Interviewer: The target is CdiIo1, from Pseudomonadota: MFDFEDEKPICLELCCLDRSNSPPAVIVKNPVWESISEGIRKVYKFGGFVRLSVNEPQSSLVRELSMDSLPGRFKLAVLTSSPNPKEEYLEWWESGGSHFRGGVRFGDDEFDSRAVCADISIAEAVFKELYETGGLDVGLAQMRSPWNPKL

The starting binder is a nanobody: QLQLQESGPGLVKPSETLSLTCTVSGGLFFMSSIYWGWIRQPPGKGLEWIGDIRVNGRTRYNPSLENRVTISVDTSKNQFSLKLSSVTAADTAVYYCAKGNVREPGGLPGGVRGQGTLVTVSS

Computed backbone of the complex, before any changes:
């Protein structure tokens, strides 16, 4: 007889700061989707960050999904529990086949423009997958490892 | 322009805890590609990596120091800190905070760092 145990609970934590009012970062345990979606829209408009972390299960590959945003453009990244250092930090990259078009400045850093997104619906879709499933499958297909410095 | 500034006591007694804070201004402190760290240079010696932290709280420590080191971050103050416990005269050094980037070779020594602060452990 097949024993149906409840699935392990998925416990998430939202941490976000939108730069419109410069308050301390807002932390919400086990957020509802509207809190995440509102954070995404605010940082897309004003700049800031959204982090959605997986507190449970600790066995999940995806530990945290991040949106680092300037007004109208952002980077998505995933922290993983992979033992491979080259897979510990993954970043969103636009679909393959595109040519180099220069860089985009984020503060004192410059990134290849192909790793910078302007379409908020992409951010919303990746965050929604993590929210609904506790992981990323489709969202990870758009991520790749950057080169990591030696420790 | 990005700037890092170390602060904390310049004199620490043996067996006590060395505690430093780095205040970051002029950049995007909380970018997920960036790690913030501590390096030190003992008198007459080369640079030694102590450890680093990402704004999500994940840390990496020099294995030779890991039992005595705690690095933490406070995103609301754009600060990160170092605590090194059970200090001895061997811990006397100039301590620097620094920025690294997962996308670039060179590590913390190759990135932006503070002016450094001398910490003396006086027996």
């Amino acid at each position: 007889m097949f024993d149906f145990e409840d699935e392990k609970p998925i416990c998430l934590e939202l941490c976000c700061l939108d730069r419109s009012n410069s308050p301390p970062a807002v932390i919400v345990k086990n957020p509802v989707w509207e809190s995440i979606s509102e954070g995404i829209r605010k940082v897309y408009k004003f700049g800031g960050f959204v982090r959605l972390s997986v507190n449970e299960p600790q066995s999940s590959l995806v530990r945290e999904l991040s949106m680092d945003s300037l007004p109208g453009r952002f980077k998505l990244a995933v922290l993983t529990s992979s033992p491979n250092p080259k897979e510990e930090y993954l970043e969103w990259w636009e679909s393959g086949g595109s040519h180099f078009r220069g860089g985009v400045r984020f503060g004192d850093d410059e990134f290849d423009s192909r790793a910078v997104c302007a379409d908020i619906s992409i951010a919303e879709a990746v965050f929604k997958e993590l929210y609904e499933t506790g992981g990323l499958d489709v969202g990870l297909a758009q991520m790749r490892s950057p080169w990591n410095p030696k420790l | 322009q990005l700037q890092l500034q170390e602060s904390g006591p310049g004199l620490v007694k043996p067996s006590e805890t060395l505690s430093l804070t780095c205040t970051v201004s002029g950049g995007l402190f909380f970018m997920s590609s960036i790690y913030w760290g501590w390096i030190r240079q003992p008198p007459g010696k080369g640079l030694e990596w102590i450890g680093d932290i990402r704004v999500n709280g994940r840390t990496r420590y020099n294995p030779s120091l890991e039992n005595r080191v705690t690095i933490s971050v406070d995103t609301s103050k754009n600060q990160f800190s170092l605590k090194l416990s059970s200090v001895t005269a061997a811990d006397t050094a100039v301590y620097y905070c620094a920025k690294g980037n997962v996308r670039e070779p060179g590590g913390l020594p190759g990135g932006v760092r503070g002016q450094g602060t001398l910490v003396t452990v006086s027996s």

Where does it sit?

Designer: Across the target's strands and neighbouring loops. Binder CDR1 lies against target Phe49, Arg51, Asp68, Phe106 and Phe111, while CDR3 reaches target Tyr89, Glu91, Pro146 and the acidic pair Asp108 and Asp109. All structures and binding outcomes here are computational estimates, not measurements. Numbering runs sequentially along each chain, without an antibody scheme.

Interviewer: Is binding gained or reduced with binder phenylalanine 30 to valine and arginine 60 to histidine?

Designer: Reduced, in the prediction. In CDR1, Phe30 rests against target Arg19, Gly48 and Phe49. Valine keeps only Phe49, plus the backbone hydrogen bond to target Arg51. In CDR2, His60 gains a hydrogen bond to target Glu88, but binder Lys99 loses its salt bridge to target Asp108. The smaller side chain may leave surface uncovered, though neither change is isolated.

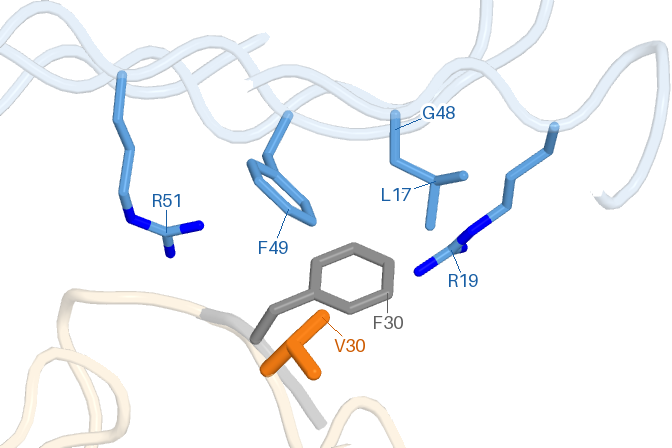
Phenylalanine 30 to valine, with the old side chain gray, the new one orange, and target residues including Arg19, Phe49 and Arg51 blue. Throughout, dashed lines are the polar contacts of just the one model drawn; the description keeps to bonds found in a majority of the models.

Interviewer: Would phenylalanine 30 to tryptophan with methionine 31 to leucine help or hurt?

Designer: Help, as modelled. Trp30 keeps target Gly48, Phe49 and the Arg51 bond, exchanging Arg19 for Asp68. Leu31 retains methionine's contacts with target Asp68, Phe106 and Phe111 and adds Asp109. A broader ring and a branched hydrophobic side chain plausibly fit this aromatic surface better. Together they enter the parent sequence, the running best against which each variant is compared.

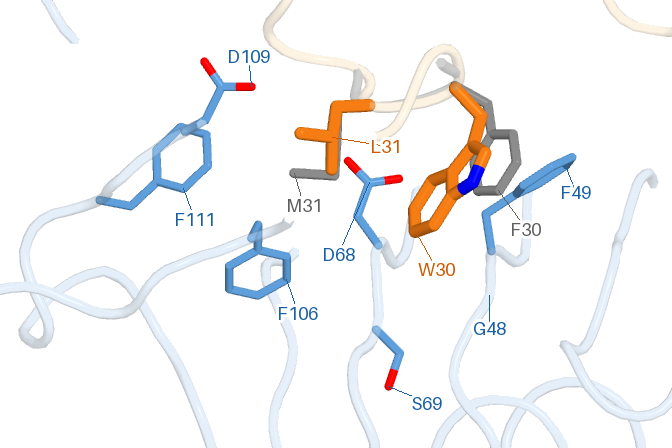
Phenylalanine 30 to tryptophan and methionine 31 to leucine, with target Phe49, Asp68, Phe106 and Phe111.

Interviewer: Do leucine 28 to histidine and arginine 58 to asparagine do anything to binding?

Designer: Yes, they are predicted to weaken it greatly. In the parent sequence, CDR1's Leu28 covers target Phe106 and Gly107, while CDR2's Arg58 only grazes target Leu79, Thr80 and Glu88. Losing the hydrophobic contact is a plausible cause, but the variant has no reliable placement to inspect.

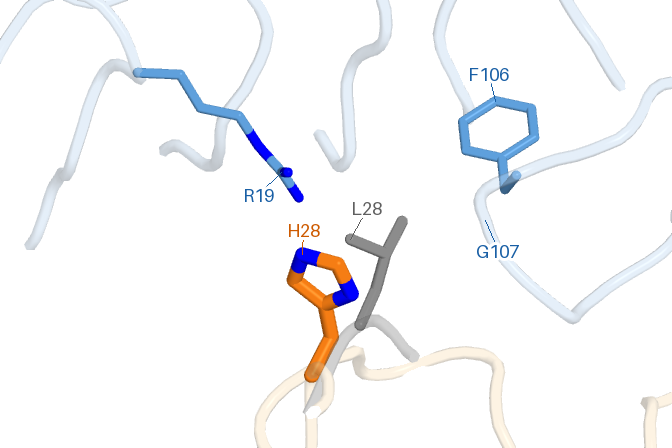
Leucine 28 to histidine, with target Arg19, Phe106 and Gly107.

Interviewer: What about proline 109 to leucine? Worth it?

Designer: Not for binding; essentially no difference is expected. Neither residue at this CDR3 position makes lasting contact with the target, so proline stays.

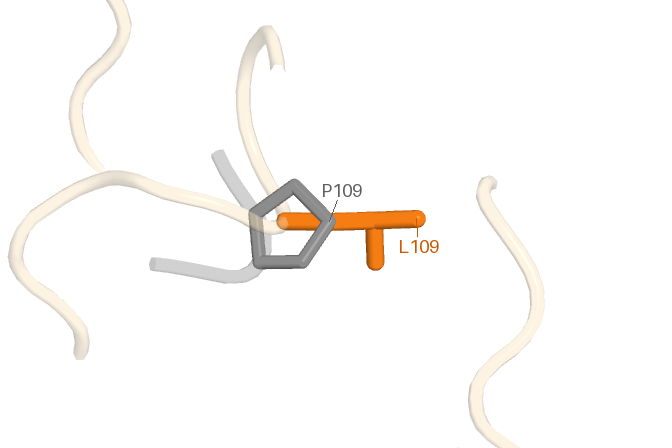
Proline 109 to leucine, with no target residue close enough to draw.

Interviewer: Is binding lost with glycine 27 to lysine and leucine 28 to tyrosine?

Designer: Yes, predicted binding declines. Gly27 brushes target Asp108, yet lysine finds no steady partner despite its complementary charge. Tyr28 keeps target Gly107 but leaves Phe106 for Leu70 and Asp108. Binder Trp30 also loses target Phe49, Asp68 and the Arg51 bond, suggesting that the added bulk unsettles CDR1.

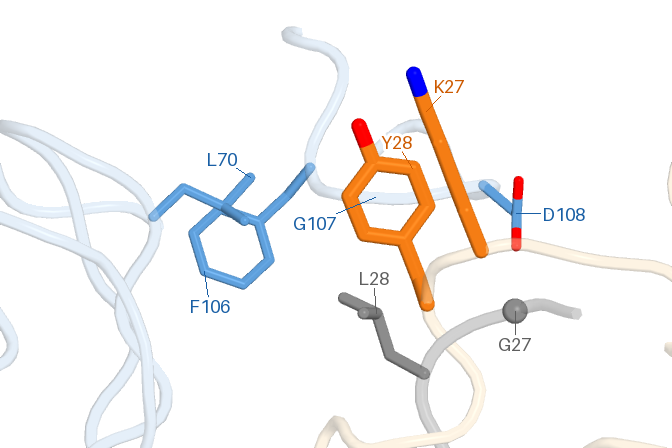
Glycine 27 to lysine and leucine 28 to tyrosine, with target Leu70, Phe106, Gly107 and Asp108.

Interviewer: Is binding gained or reduced with tryptophan 30 to tyrosine and serine 33 to isoleucine?

Designer: Sharply reduced, by prediction. This alters both the ring lying against target Phe49 and the small CDR1 residue beside target Tyr89. No dependable complex emerges, so contacts cannot tell us which matters.

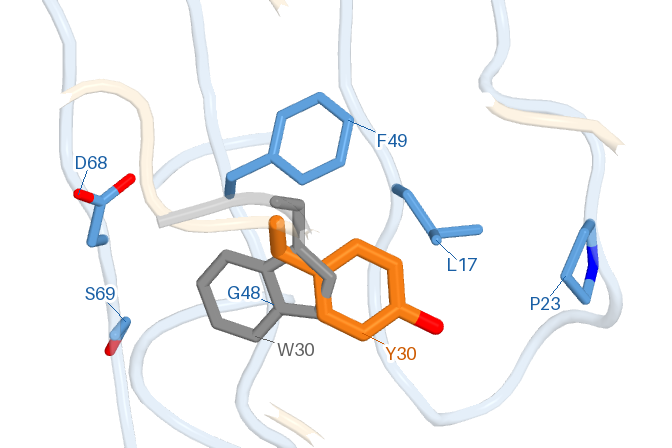
Tryptophan 30 to tyrosine, laid onto the parent sequence's pose, with target Gly48, Phe49 and Asp68.

Interviewer: Would serine 33 to leucine with asparagine 56 to glutamate help or hurt?

Designer: Hurt, according to the prediction. Leu33 trades target Tyr89 for Asp68 and Ala77. In CDR2, Asn56 hydrogen-bonds to target Glu64, whereas Glu56 touches target Cys15 and pairs with Arg51. The binder shifts, pulling Leu28 off target Phe106 and Trp30 off target Phe49 and Arg51. The new salt bridge apparently cannot repay those losses.

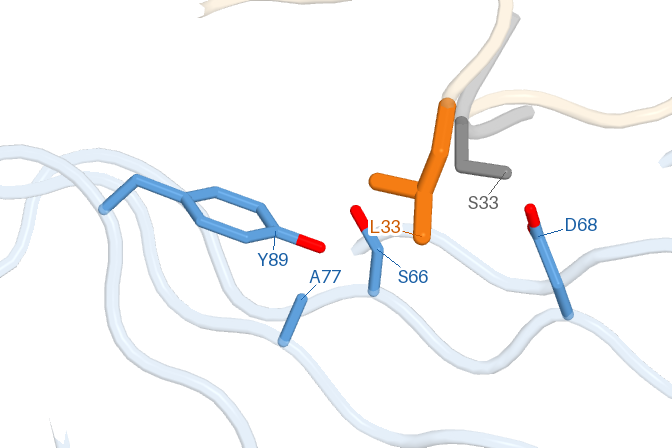
Serine 33 to leucine, with the old binder laid onto the new pose beside target Asp68, Ala77 and Tyr89.

Interviewer: Do tryptophan 30 to tyrosine and leucine 31 to arginine affect binding at all?

Designer: Yes, computed binding is far weaker, and the binder's placement becomes uncertain. Arginine would bring a charge to where Leu31 nestles against target Phe106 and Phe111, which could be costly. The tyrosine may contribute too.

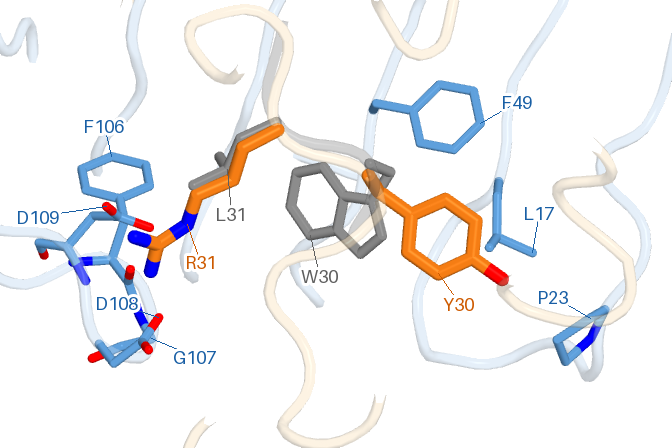
Tryptophan 30 to tyrosine and leucine 31 to arginine, laid onto the parent sequence's pose, with target Phe49, Phe106 and Asp109.

Interviewer: Is leucine 31 to histidine worth making on its own?

Designer: Probably not; binding is predicted to fall steeply, with no trustworthy pose. This single change shows how sensitive position 31 is. My inference is that target Phe106 and Phe111 suit a nonpolar chain such as leucine or methionine better than a polar ring.

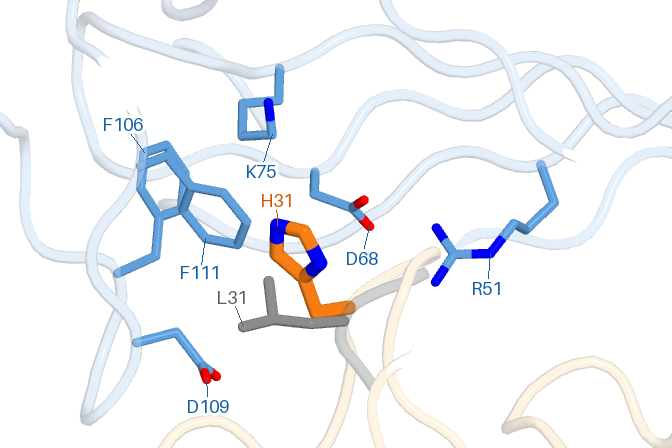
Leucine 31 to histidine, with target Asp68, Phe106, Asp109 and Phe111.

Interviewer: Is binding lost with arginine 54 to tyrosine?

Designer: No, it's predicted to be roughly preserved. CDR2's Arg54 leans on target Leu79 and Tyr89, while tyrosine makes no consistent contact, and binder Arg103 ends up near the like-charged target Lys75. The Arg54 contacts seem dispensable, but without a gain, arginine stays.

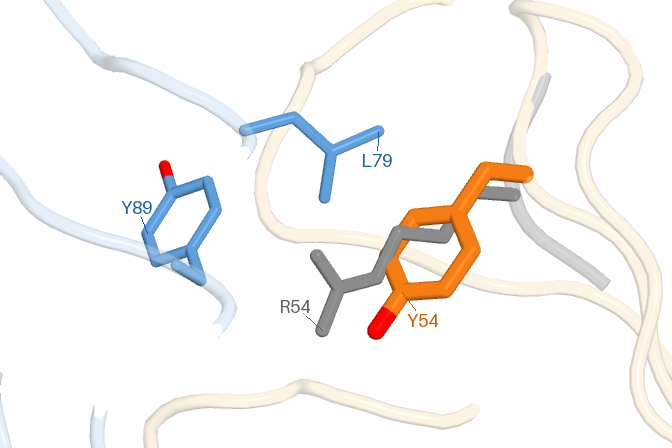
Arginine 54 to tyrosine, with target Leu79 and Tyr89.

Interviewer: Is binding gained or reduced with asparagine 56 to tyrosine and arginine 58 to glutamate?

Designer: Reduced, as modelled. Tyr56 gives up the hydrogen bond to target Glu64 and settles on Phe49, while Glu58 loses arginine's faint contacts. The binder shifts, and its Trp30 again loses target Phe49 and Arg51. Tyrosine may compete for that surface, or glutamate may be repelled by target Glu88.

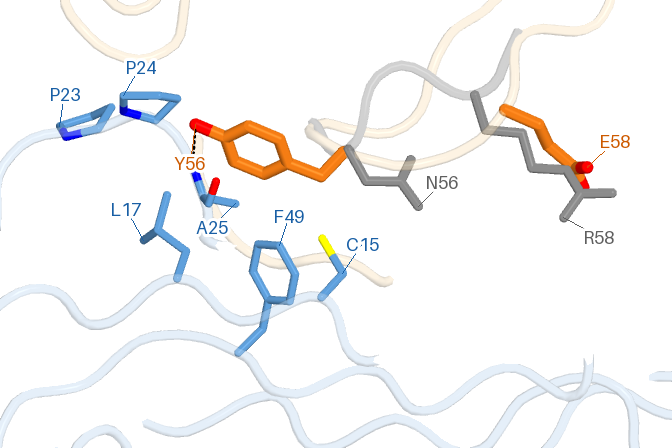
Asparagine 56 to tyrosine and arginine 58 to glutamate, with the old binder laid onto the new pose near target Cys15, Pro24 and Phe49.

Interviewer: Would lysine 99 to arginine help or hurt?

Designer: It's predicted to help. Both residues form a salt bridge from CDR3 to target Asp109, so that contact alone doesn't explain it. Elsewhere, binder Gly27 gains a backbone hydrogen bond to target Asp108, and binder Val55 and Asn56 reach target Phe49 and Cys15, respectively. Arginine's broader charged group may seat the loops better. Arg99 joins the parent sequence.

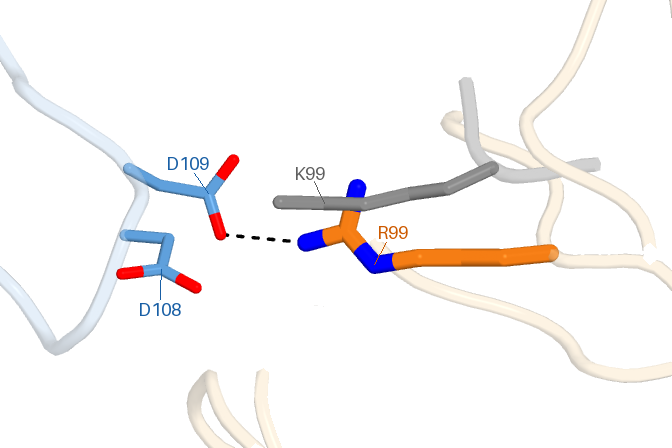
Lysine 99 to arginine, with target Asp108 and Asp109.

Interviewer: Do serine 32 to leucine and glycine 106 to arginine make any difference?

Designer: Yes, they weaken predicted binding. CDR1's Ser32 hydrogen-bonds to target Asp68 and Tyr89. Leucine keeps the backbone bond to Asp68 and touches target Arg51, Leu79 and Tyr89, but has no hydroxyl. The pose moves, and binder Leu28 loses target Phe106. CDR3 position 106 has no steady partner either way, so I suspect the leucine, without proof.

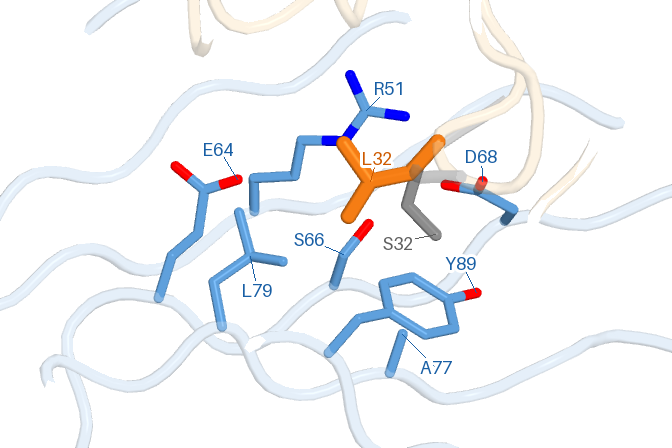
Serine 32 to leucine, with target Arg51, Asp68, Leu79 and Tyr89.

Interviewer: How about glutamate 104 to tryptophan? Worth it?

Designer: Probably not; a large drop in binding is expected. Glu104 in CDR3 merely skims target Trp147, and the variant cannot be placed with confidence. So slight a contact doesn't explain so large a loss.

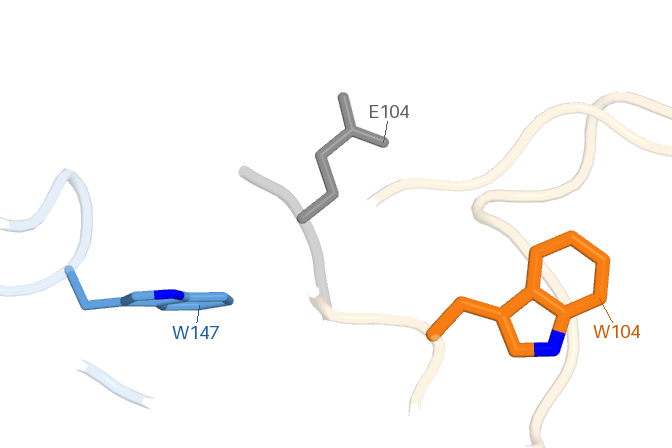
Glutamate 104 to tryptophan, laid onto the parent sequence's pose, with target Trp147.

Interviewer: Is binding lost with arginine 60 to lysine and arginine 103 to tyrosine?

Designer: No, a gain is predicted. Lys60 forms a salt bridge with target Glu88, where Arg60 had no stable partner. In CDR3, Tyr103 replaces a salt bridge to target Glu91 with a hydrogen bond and packing, keeping Phe111 and Pro146 but leaving Tyr89. Binder Arg58 also engages target Glu88 and the Thr80 backbone, though the contacts of binder Val55 with target Phe49 and binder Asn56 with target Cys15 go. Charge pairing, aromatic fit or both could be responsible, and both changes carry forward.

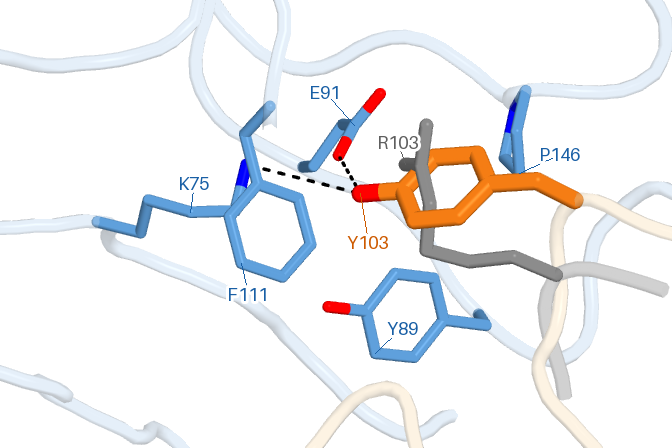
Arginine 103 to tyrosine, with target Tyr89, Glu91, Phe111 and Pro146.

Interviewer: Is binding gained or reduced with leucine 31 to lysine and isoleucine 34 to tyrosine?

Designer: Greatly reduced, in the prediction. Lys31 pairs with target Asp109 and hydrogen-bonds to the Phe106 backbone. Tyr34, also in CDR1, bonds to target Asp108 and Asp109, where isoleucine hardly reached Asp109. But Leu31's packing disappears, binder Leu28 leaves target Phe106, and binder Leu2 and Gly27 lose their backbone bonds to target Asp108. New polar contacts seem a poor substitute for covering the phenylalanines.

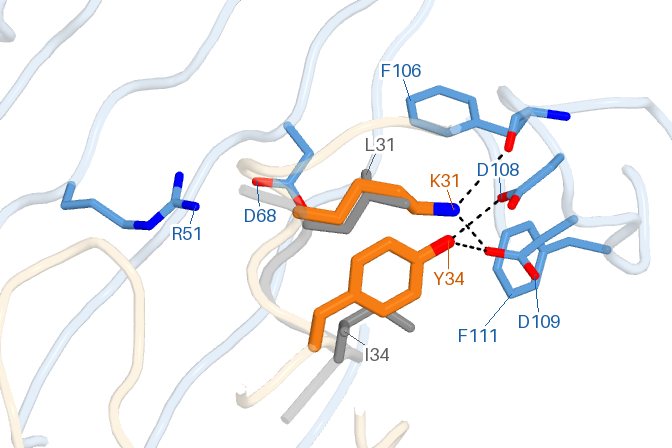
Leucine 31 to lysine and isoleucine 34 to tyrosine, with target Phe106, Asp108, Asp109 and Phe111.

Interviewer: Which design comes out best overall?

Designer: The one carrying Trp30, Leu31, Lys60, Arg99 and Tyr103: QLQLQESGPGLVKPSETLSLTCTVSGGLFWLSSIYWGWIRQPPGKGLEWIGDIRVNGRTKYNPSLENRVTISVDTSKNQFSLKLSSVTAADTAVYYCARGNVYEPGGLPGGVRGQGTLVTVSS

Its predicted binding is far better than the starting binder's, and its interface is modelled with confidence.

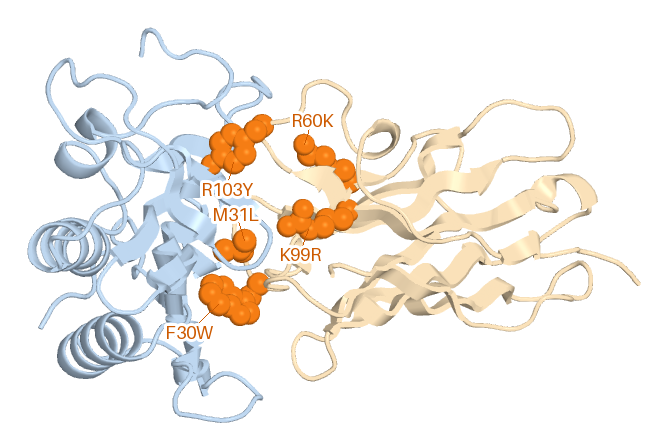
The whole final complex, with the target pale blue, the binder pale orange, and side chains that differ from the start as orange spheres.

Interviewer: So what does this target want from a binder?

Designer: The predictions favor a CDR1 that covers the target's phenylalanines: leucine at 28 on Phe106, tryptophan at 30 on Phe49 with its backbone bonded to Arg51, and, most clearly, leucine at 31 against Phe106 and Phe111. Beside these they favor small serines at binder positions 32 and 33, although that evidence comes from paired changes.

Around this core, they favor partners for the target's acids: binder Asn56 for Glu64, Arg58 and Lys60 for Glu88, Arg99 for Asp109, and Tyr103 for Glu91. Binder positions 54 and 109 tolerate the changes tried, without benefit.

They disfavor polar or charged side chains at binder position 31, tryptophan at 104, and combinations that gain contacts while pulling CDR1 away from target Phe49, Arg51 or Phe106.